Designing a minibinder against a DUF3168 domain-containing protein

A phenylalanine on the target's C-terminal strand offers a binder a broad aromatic surface to lean against. The target is a DUF3168 domain-containing protein from Neisseriaceae, and the binder is a helical minibinder of 79 residues. Every binding outcome here is computed from the interface of a predicted structure, and nothing is measured.

Target sequence: MIEQVLIKQIKADLPNLPIYHDFAPPKAKPPLMILSRVGGAGHRFLERKGAYEVRVQISVWAIERIQAVQLSRQIEQSLFRLPELSSNGATVAVHDVDTDWRGMRQDFLIFEQS

Starting binder: SETFLDVAREAARFAESRGGYSPQFVRLLEFVAELAKEAGDDLDLLRAILRHAQNAPEKHGVDPAPFESFFARMQRLSQ

Folding the sequences together gives this model.
């Protein structure tokens, strides 16, 4: 649900970036993006179906640090078109020692209606 | 008298009428008002909505100072 909203928005602006939910398949090649739900505050209203704030984590992976940084900025700009979304902390550089890929990781908060 | 929703609407109208703000920033403030309408008097949700609004200036590269009085009023009304 909320993951589909984020994926649709990013594909509209970055149509060639593979996006995976939770983990990339073993043969996936960078650059790619991984999206996970990492927590959320549930808020319910008796007079409607419910609304709550969801925390998602997005990481983008590339062979080169420069590309990972550029993609993370493009992803952020795309998601910032969504009025229901805000950043939750700074972008953090990460390194996958098994693949030697360079990653940029950032959390976002987004209001989800169910 | 004054409600959280009234203040949220006033902030959105202020941004729209003053001009010089991006359409995305104005749309976000309008969304804050829409959320406030849905929230009614749910204080926990109103506080989450206020945090969303308070993050908006940084998100959109906007000077927060003109909006601080709106945010302070919303904070009192979400307690």
């Amino acid at each position: 649900m909320i993951e589909q909203v984020l994926i649709k928005q990013i594909k509209a602006d970055l149509p060639n970036l593979p996006i995976y939910h939770d983990f990339a398949p073993p043969k996936a090649k960078p650059p790619l993006m991984i999206l996970s739900r990492v927590g959320g505050a549930g808020h319910r209203f008796l007079e409607r179906k419910g609304a709550y704030e969801v925390r998602v984590q997005i990481s983008v992976w590339a062979i080169e640090r420069i590309q990972a940084v550029q993609l993370s900025r493009q992803i952020e700009q795309s998601l910032f078109r969504l009025p229901e979304l805000s950043s939750n902390g700074a972008t953090v550089a990460v390194h996958d020692v098994d693949t030697d890929w360079r990653g940029m990781r950032q959390d976002f908060l987004i209001f989800e209606q169910s | 008298s004054e409600t959280f929703l009234d203040v949220a609407r006033e902030a959105a109208r202020f941004a729209e009428s003053r001009g010089g703000y991006s359409p995305q920033f104005v749309r976000l403030l309008e969304f804050v008002a829409e959320l406030a309408k849905e929230a009614g008097d749910d204080l926990d949700l109103l506080r989450a909505i206020l945090r969303h609004a308070q993050n908006a200036p940084e998100k959109h590269g906007v000077d927060p100072a003109p909006f601080e009085s709106f945010f302070a009023r919303m904070q009192r009304l979400s307690q």

That phenylalanine is target F111, initially covered by binder L35 from helix 2 and A48, I49 and H52 from helix 3. To one side, binder L45 meets target F45. To the other, binder R27, F31, H52 and K59 engage the target stretch from F80 to L85. A script chooses the edits, all in the binder, and each mutant is compared with the parent, meaning the best design so far.

F31L/E38I makes the modelled interaction far weaker, and the parent stays. In helix 2, binder F31 lies against target P83 and E84, while binder E38 only grazes target Q113. The mutant cannot be placed reliably. Leucine may cover the proline less well than an aromatic ring does, but the two edits cannot be separated.

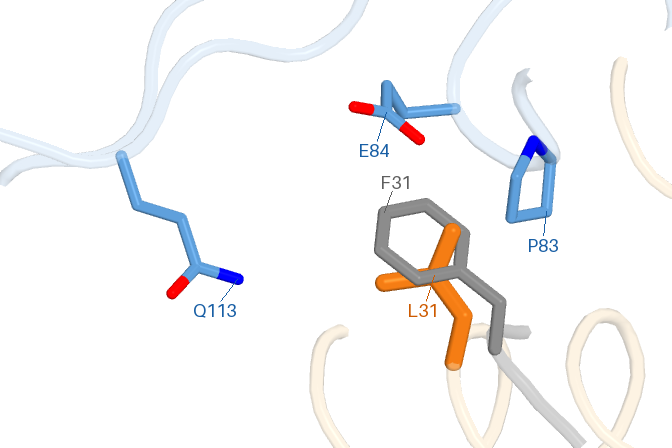
Binder edit F31L, with the old side chain in gray, the new one in orange, and target P83, E84 and Q113 in blue. Each close-up shows one of several predicted models, with close polar atoms joined by dashes; the discussion ignores those that don't recur across predictions.

With E38D/L45I, the modelled interaction gets much weaker, so neither edit is kept. Binder E38 has only a glancing contact to lose, whereas L45 in helix 3 rests on target F45. Isoleucine branches close to the backbone and may fit there poorly, though no dependable bound model exists to confirm this.

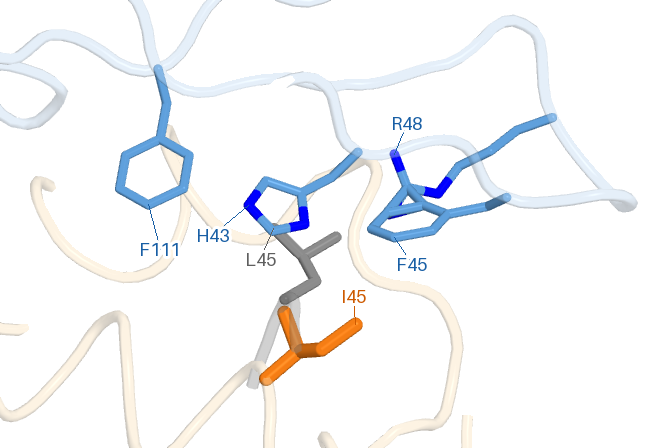
L45I laid onto the parent's pose, near target H43, F45, R48 and F111.

A39V/D44E weakens the modelled interaction and is dropped. Neither binder A39 in helix 2 nor D44 in helix 3 touches the target consistently, and the mutant's placement is uncertain. The contacts do not explain this result.

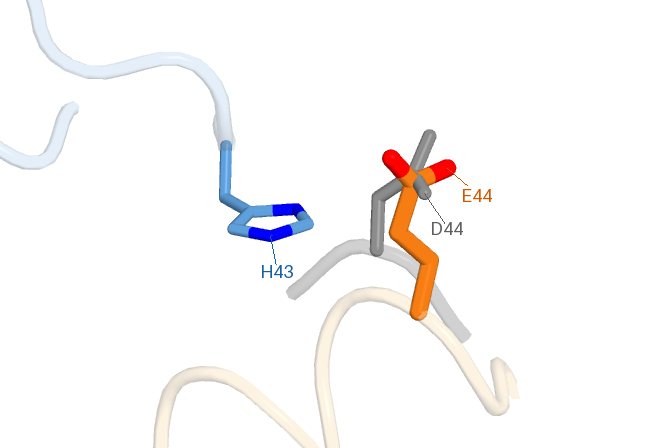
D44E beside target H43.

For L28S/P64A, the modelled interaction gets stronger, and this mutant becomes the parent. Binder position 28 in helix 2 skims target P83 as either leucine or serine, and loop position 64 makes no lasting contact before or after. Elsewhere, binder N55 settles against target S86. The benefit may be indirect, perhaps a shift in how the helices sit.

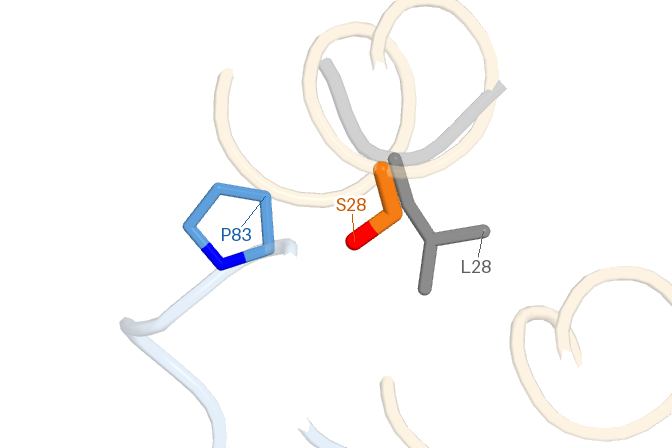
L28S beside target P83.

Q24D/L45A strengthens the modelled interaction, and both edits carry forward. Binder Q24 in helix 2 scarcely reaches target R81, but aspartate lies against it and forms a salt bridge. Binder L45, which in this parent just brushes target F111, becomes an alanine in contact with target F45.

The surroundings change too. Binder L35 and I49 gain contact with target F45, and binder E38 gains a backbone hydrogen bond to target K49. Binder F31 and L35 leave target Q113, and binder D42 loses a salt bridge to target R48. Charge pairing and a closer approach allowed by alanine may both contribute.

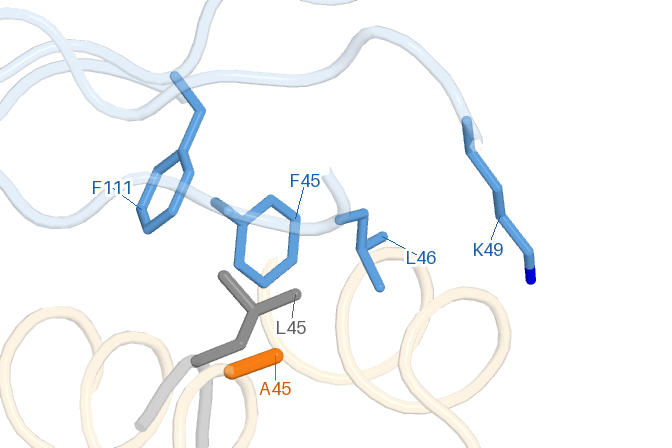
L45A among target F45, L46, K49 and F111.

E38L/A48I gives a stronger modelled interaction and becomes the parent. Binder L38 keeps the backbone hydrogen bond to target K49 and adds packing against target L46 and K49. Binder A48 hardly reaches target E53 and F111, whereas isoleucine presses against both target F45 and F111. The added nonpolar contact, from either edit or both, plausibly outweighs the lost packing of binder N55 against target S86.

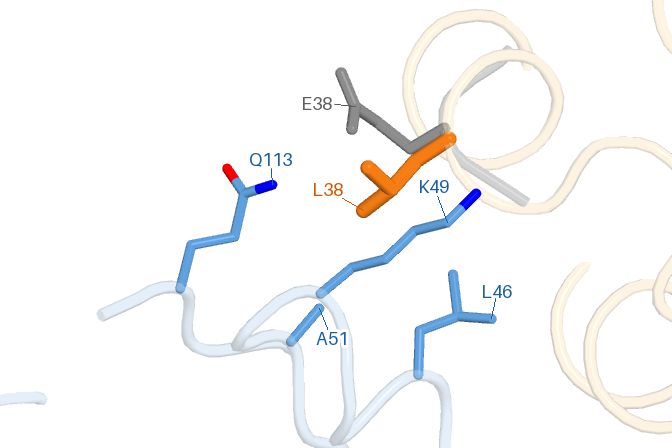
E38L with target L46, K49, A51 and Q113.

N55L/K59R leaves the modelled interaction far weaker and is discarded. In helix 3, binder N55 only brushes target S86, but binder K59 lies along target F80 and hydrogen bonds to the backbone of target L82 and L85. The mutant has no trustworthy pose. Arginine keeps the charge, yet its broad, flat tip may not suit a site that holds lysine's compact amine.

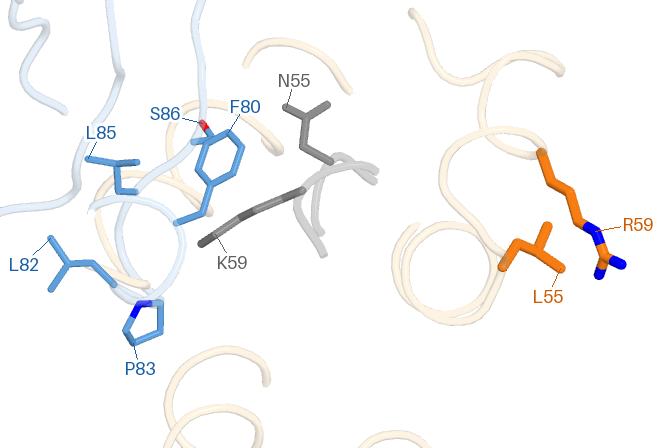
K59R and N55L laid onto the parent's pose, with target F80, L82, P83, L85 and S86.

Under S28T/I49E, the modelled interaction weakens sharply, and the parent stands. Binder S28 is marginal to target P83, while binder I49 sits against target F45. No bound arrangement is predicted with confidence. A likely cause is the cost of burying a charged glutamate beside an aromatic ring, although threonine is not tested alone.

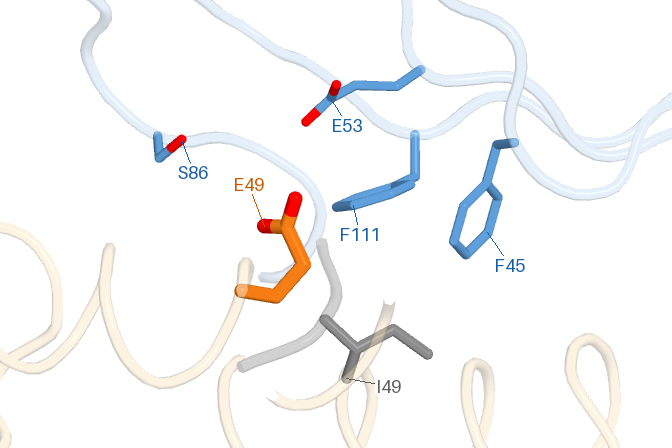
I49E laid onto the parent's pose, near target F45, E53, S86 and F111.

L38M/A39F produces a much weaker modelled interaction and is not kept. Methionine gives up binder L38's packing against target L46 and K49, along with the backbone hydrogen bond. Binder position 39 goes from grazing target L46 to resting on target K49 and A51. Binder D41 also gains a salt bridge to target K49, and binder N55 meets target S86. These new contacts apparently cannot replace the leucine's fit.

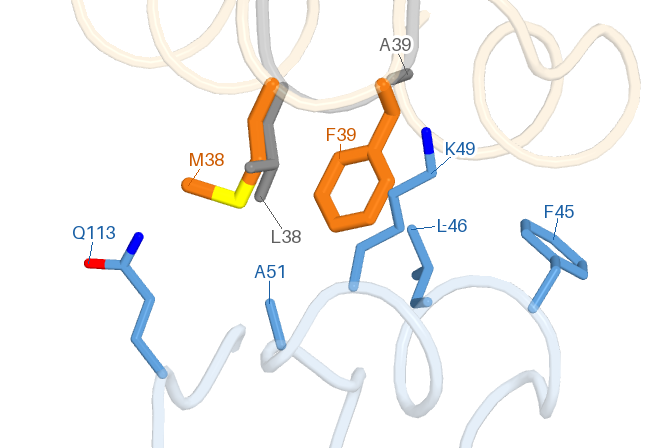
L38M and A39F with target F45, L46, K49, A51 and Q113.

With L35F/A45I, the modelled interaction is far weaker, and the parent is unchanged. Binder L35 spans target F45 and F111, but phenylalanine retains only F111. Binder A45 touches target F45 and L46, but isoleucine retains only F45. Binder L38 loses its backbone hydrogen bond to target K49, while binder N55 gains target S86. The extra bulk may hold the target loop away.

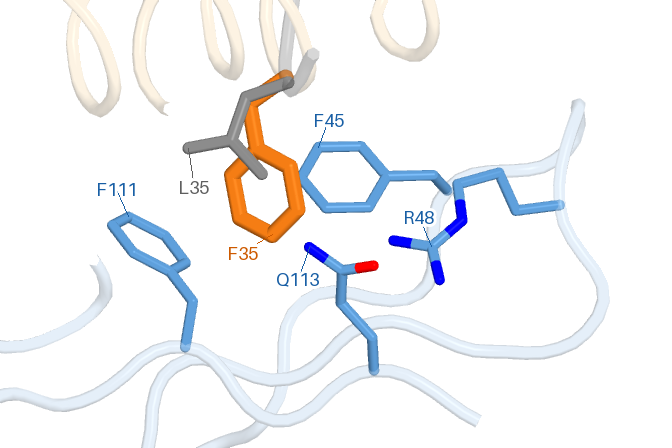
L35F among target F45, R48, F111 and Q113.

H52L/N55L greatly weakens the modelled interaction and is set aside. Binder H52 hydrogen bonds to the backbone of target P83 while nestling against target E84, L85 and F111; binder N55 makes little contact. The mutant's position on the target is unresolved. A leucine side chain cannot make histidine's hydrogen bond, which may account for part of the loss.

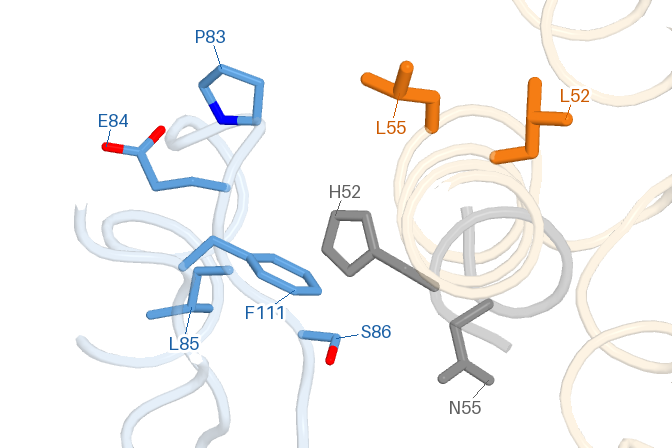
H52L and N55L laid onto the parent's pose, with target P83, E84, L85, S86 and F111.

A39L/K59Y is also dropped, as the modelled interaction gets far weaker. Binder A39 lies at the fringe of target L46, and binder K59 holds the backbone of target L82 and L85. No reliable complex emerges. Tyrosine probably cannot reproduce lysine's hydrogen bonds, but crowding at binder position 39 is another candidate, since valine and phenylalanine there also accompany losses.

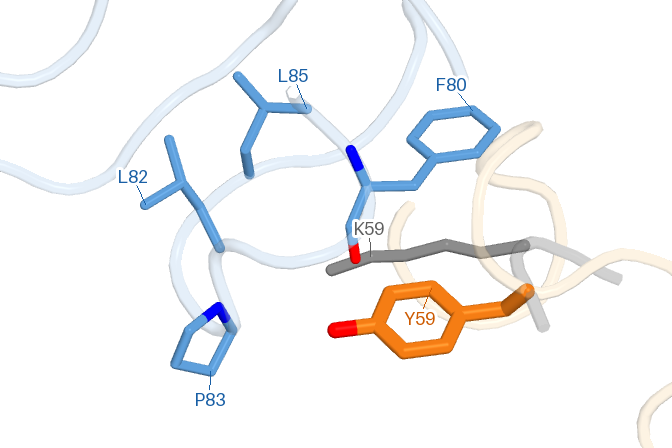
K59Y laid onto the parent's pose, near target F80, L82, P83 and L85.

For L38G/H52L, the modelled interaction is much weaker, so the parent remains. Glycine loses binder L38's hold on target L46 and K49 and merely skims target F45. Binder L52 still touches target F111 but lacks histidine's contacts with target P83, E84 and L85. Binder I48 also leaves target F45, though binder N55 gains target S86. Two parts of the interface erode together, so neither edit takes sole blame.

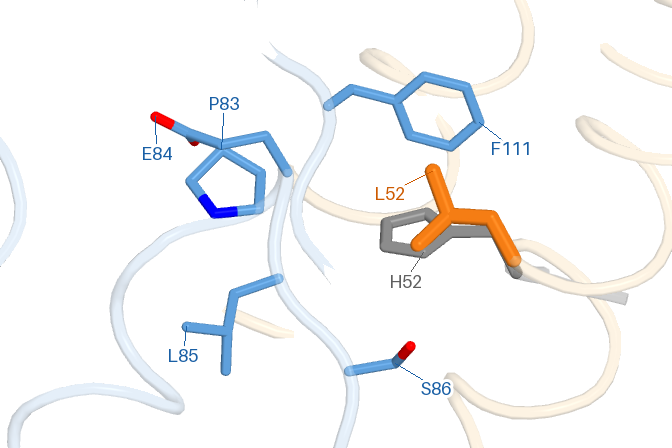
H52L with target P83, E84, L85, S86 and F111.

D24I/A45M makes the modelled interaction far weaker and is not carried forward. Binder I24 touches target R81 but cannot form aspartate's salt bridge. Binder M45 meets target F45 and L46, just as alanine does. The missing charge pair is the visible difference, although methionine's size may also carry a cost.

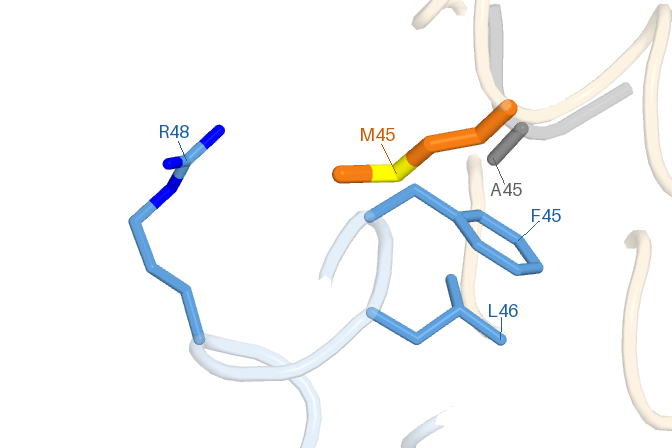
A45M beside target F45, L46 and R48.

F31R/A45S yields a far weaker modelled interaction, leaving the parent in place. Binder F31 covers target P83, E84 and F111, and binder A45 tucks against target F45 and L46. The mutant has no convincing bound position. Both edits put polar groups into largely nonpolar contacts, where they would presumably shed water without finding good partners.

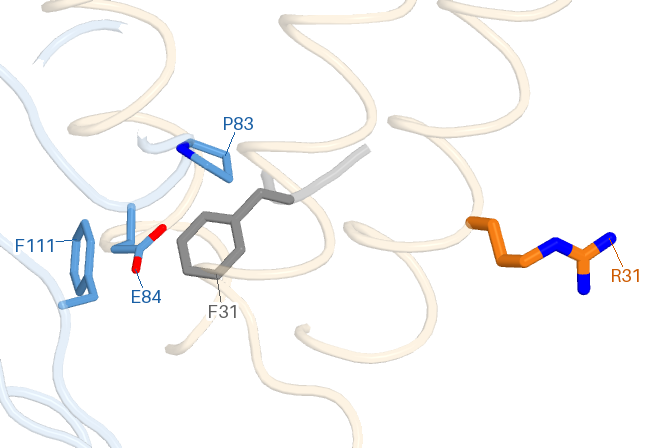
F31R laid onto the parent's pose, with target P83, E84 and F111.

With D24Q/D42I, the modelled interaction gets much weaker, and both edits are discarded. In the parent, binder D24 pairs with target R81, and binder D42, in the loop between helices 2 and 3, leans on target L46. The mutant cannot be positioned with confidence. Glutamine removes the charge needed for the salt bridge, and isoleucine may disturb the binder's turn.

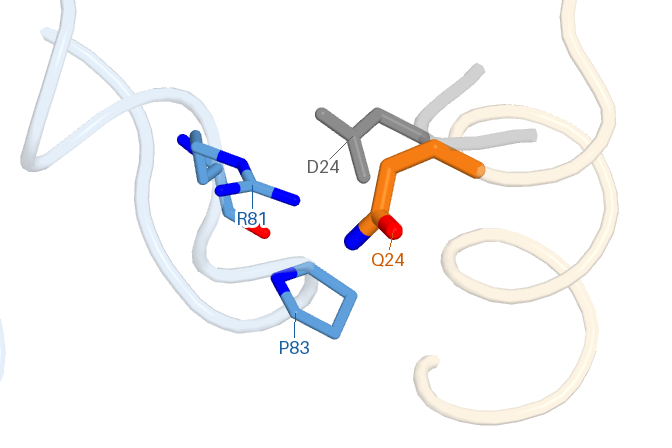
D24Q laid onto the parent's pose, near target R81 and P83.

A45L/I48A, which restores two starting residues, weakens the modelled interaction greatly and is rejected. Binder L45 meets target K49 instead of target F45 and L46. Binder A48 loses isoleucine's packing against both target phenylalanines, and binder L38 loses its backbone hydrogen bond. The pair suggests that the placement of bulk matters, with room for it at binder position 48 and little at 45.

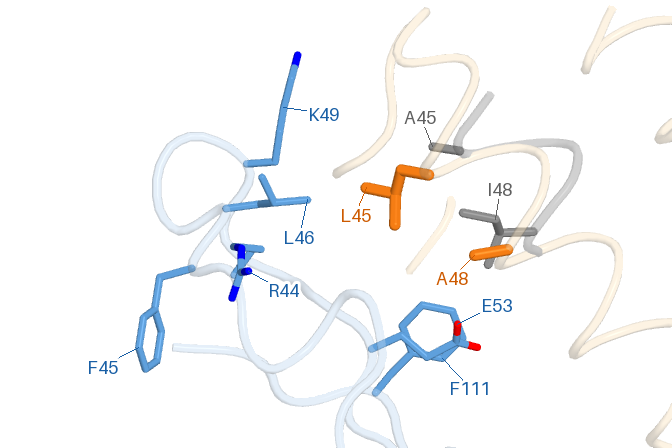
I48A and A45L with target F45, L46, K49, E53 and F111.

Under D24N/L38G, the modelled interaction becomes far weaker, and the parent holds. Asparagine is close to aspartate in shape but neutral, and the salt bridge to target R81 fades to a faint touch. Binder G38 again loses leucine's contacts with target L46 and K49. Either loss could drive the result.

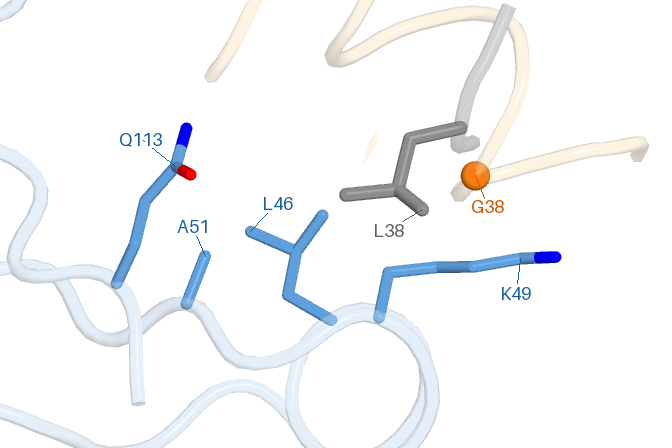
L38G with target L46, K49, A51 and Q113.

D24E/L35Y gives a much weaker modelled interaction and is not kept. Binder E24 preserves the salt bridge to target R81. Binder Y35 keeps leucine's contacts with target F45 and F111, adds target L46 and A51, and hydrogen bonds to target Q113. However, binder H52 leaves target P83, E84 and L85 and hydrogen bonds to target E53 instead. The larger side chains may shift the binder enough to unseat this histidine.

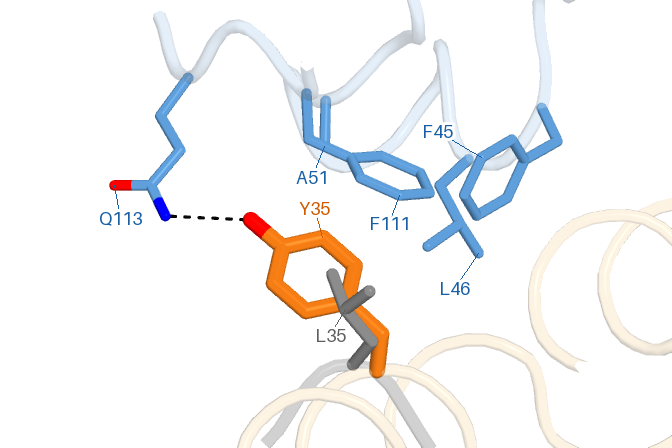
L35Y among target F45, L46, A51, F111 and Q113.

The best design overall carries Q24D/L28S/E38L/L45A/A48I/P64A. Its modelled interaction is far stronger than that of the starting binder, and its interface is predicted with confidence.

Final binder: SETFLDVAREAARFAESRGGYSPDFVRSLEFVAELAKLAGDDLDALRIILRHAQNAPEKHGVDAAPFESFFARMQRLSQ

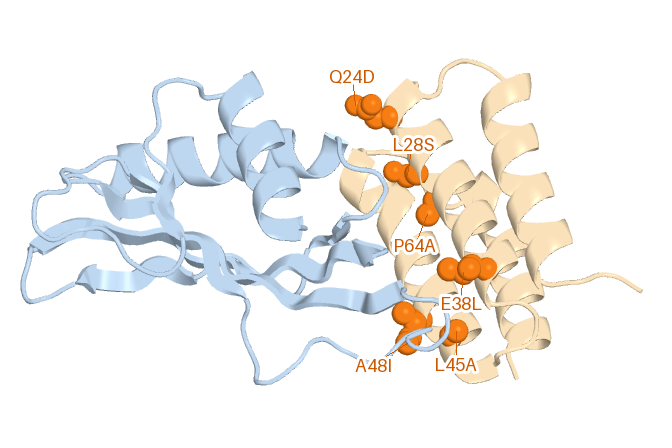
The whole final complex, with the target in pale blue, the binder in pale orange, and side chains that differ from the start as orange spheres.

The predictions favor a closely fitted nonpolar surface over target F45, L46 and F111. On the binder, this means leucine at 35, isoleucine at 48 and 49, and a small alanine at 45. Binder L38 extends that surface to target K49, with a backbone hydrogen bond, and binder D42 borders target L46. Binder F31 links target F111 to P83 and E84 with its aromatic ring, while binder R27 also covers target P83.

Along target F80 to L85, the predictions favor specific polar partners: aspartate at binder position 24 for target R81, histidine at binder position 52 for the backbone of target P83, and lysine at binder position 59 for the backbone of target L82 and L85.

Because the edits come in pairs, these preferences are inferences. With that caution, the predictions argue against aromatic rings at binder position 35, extra bulk at 39 or 45, charge at 31 or 49, trimming 38 or 48, neutralizing 24, and replacing H52 or K59. They also disfavor new contacts that come at the expense of the existing backbone hydrogen bonds.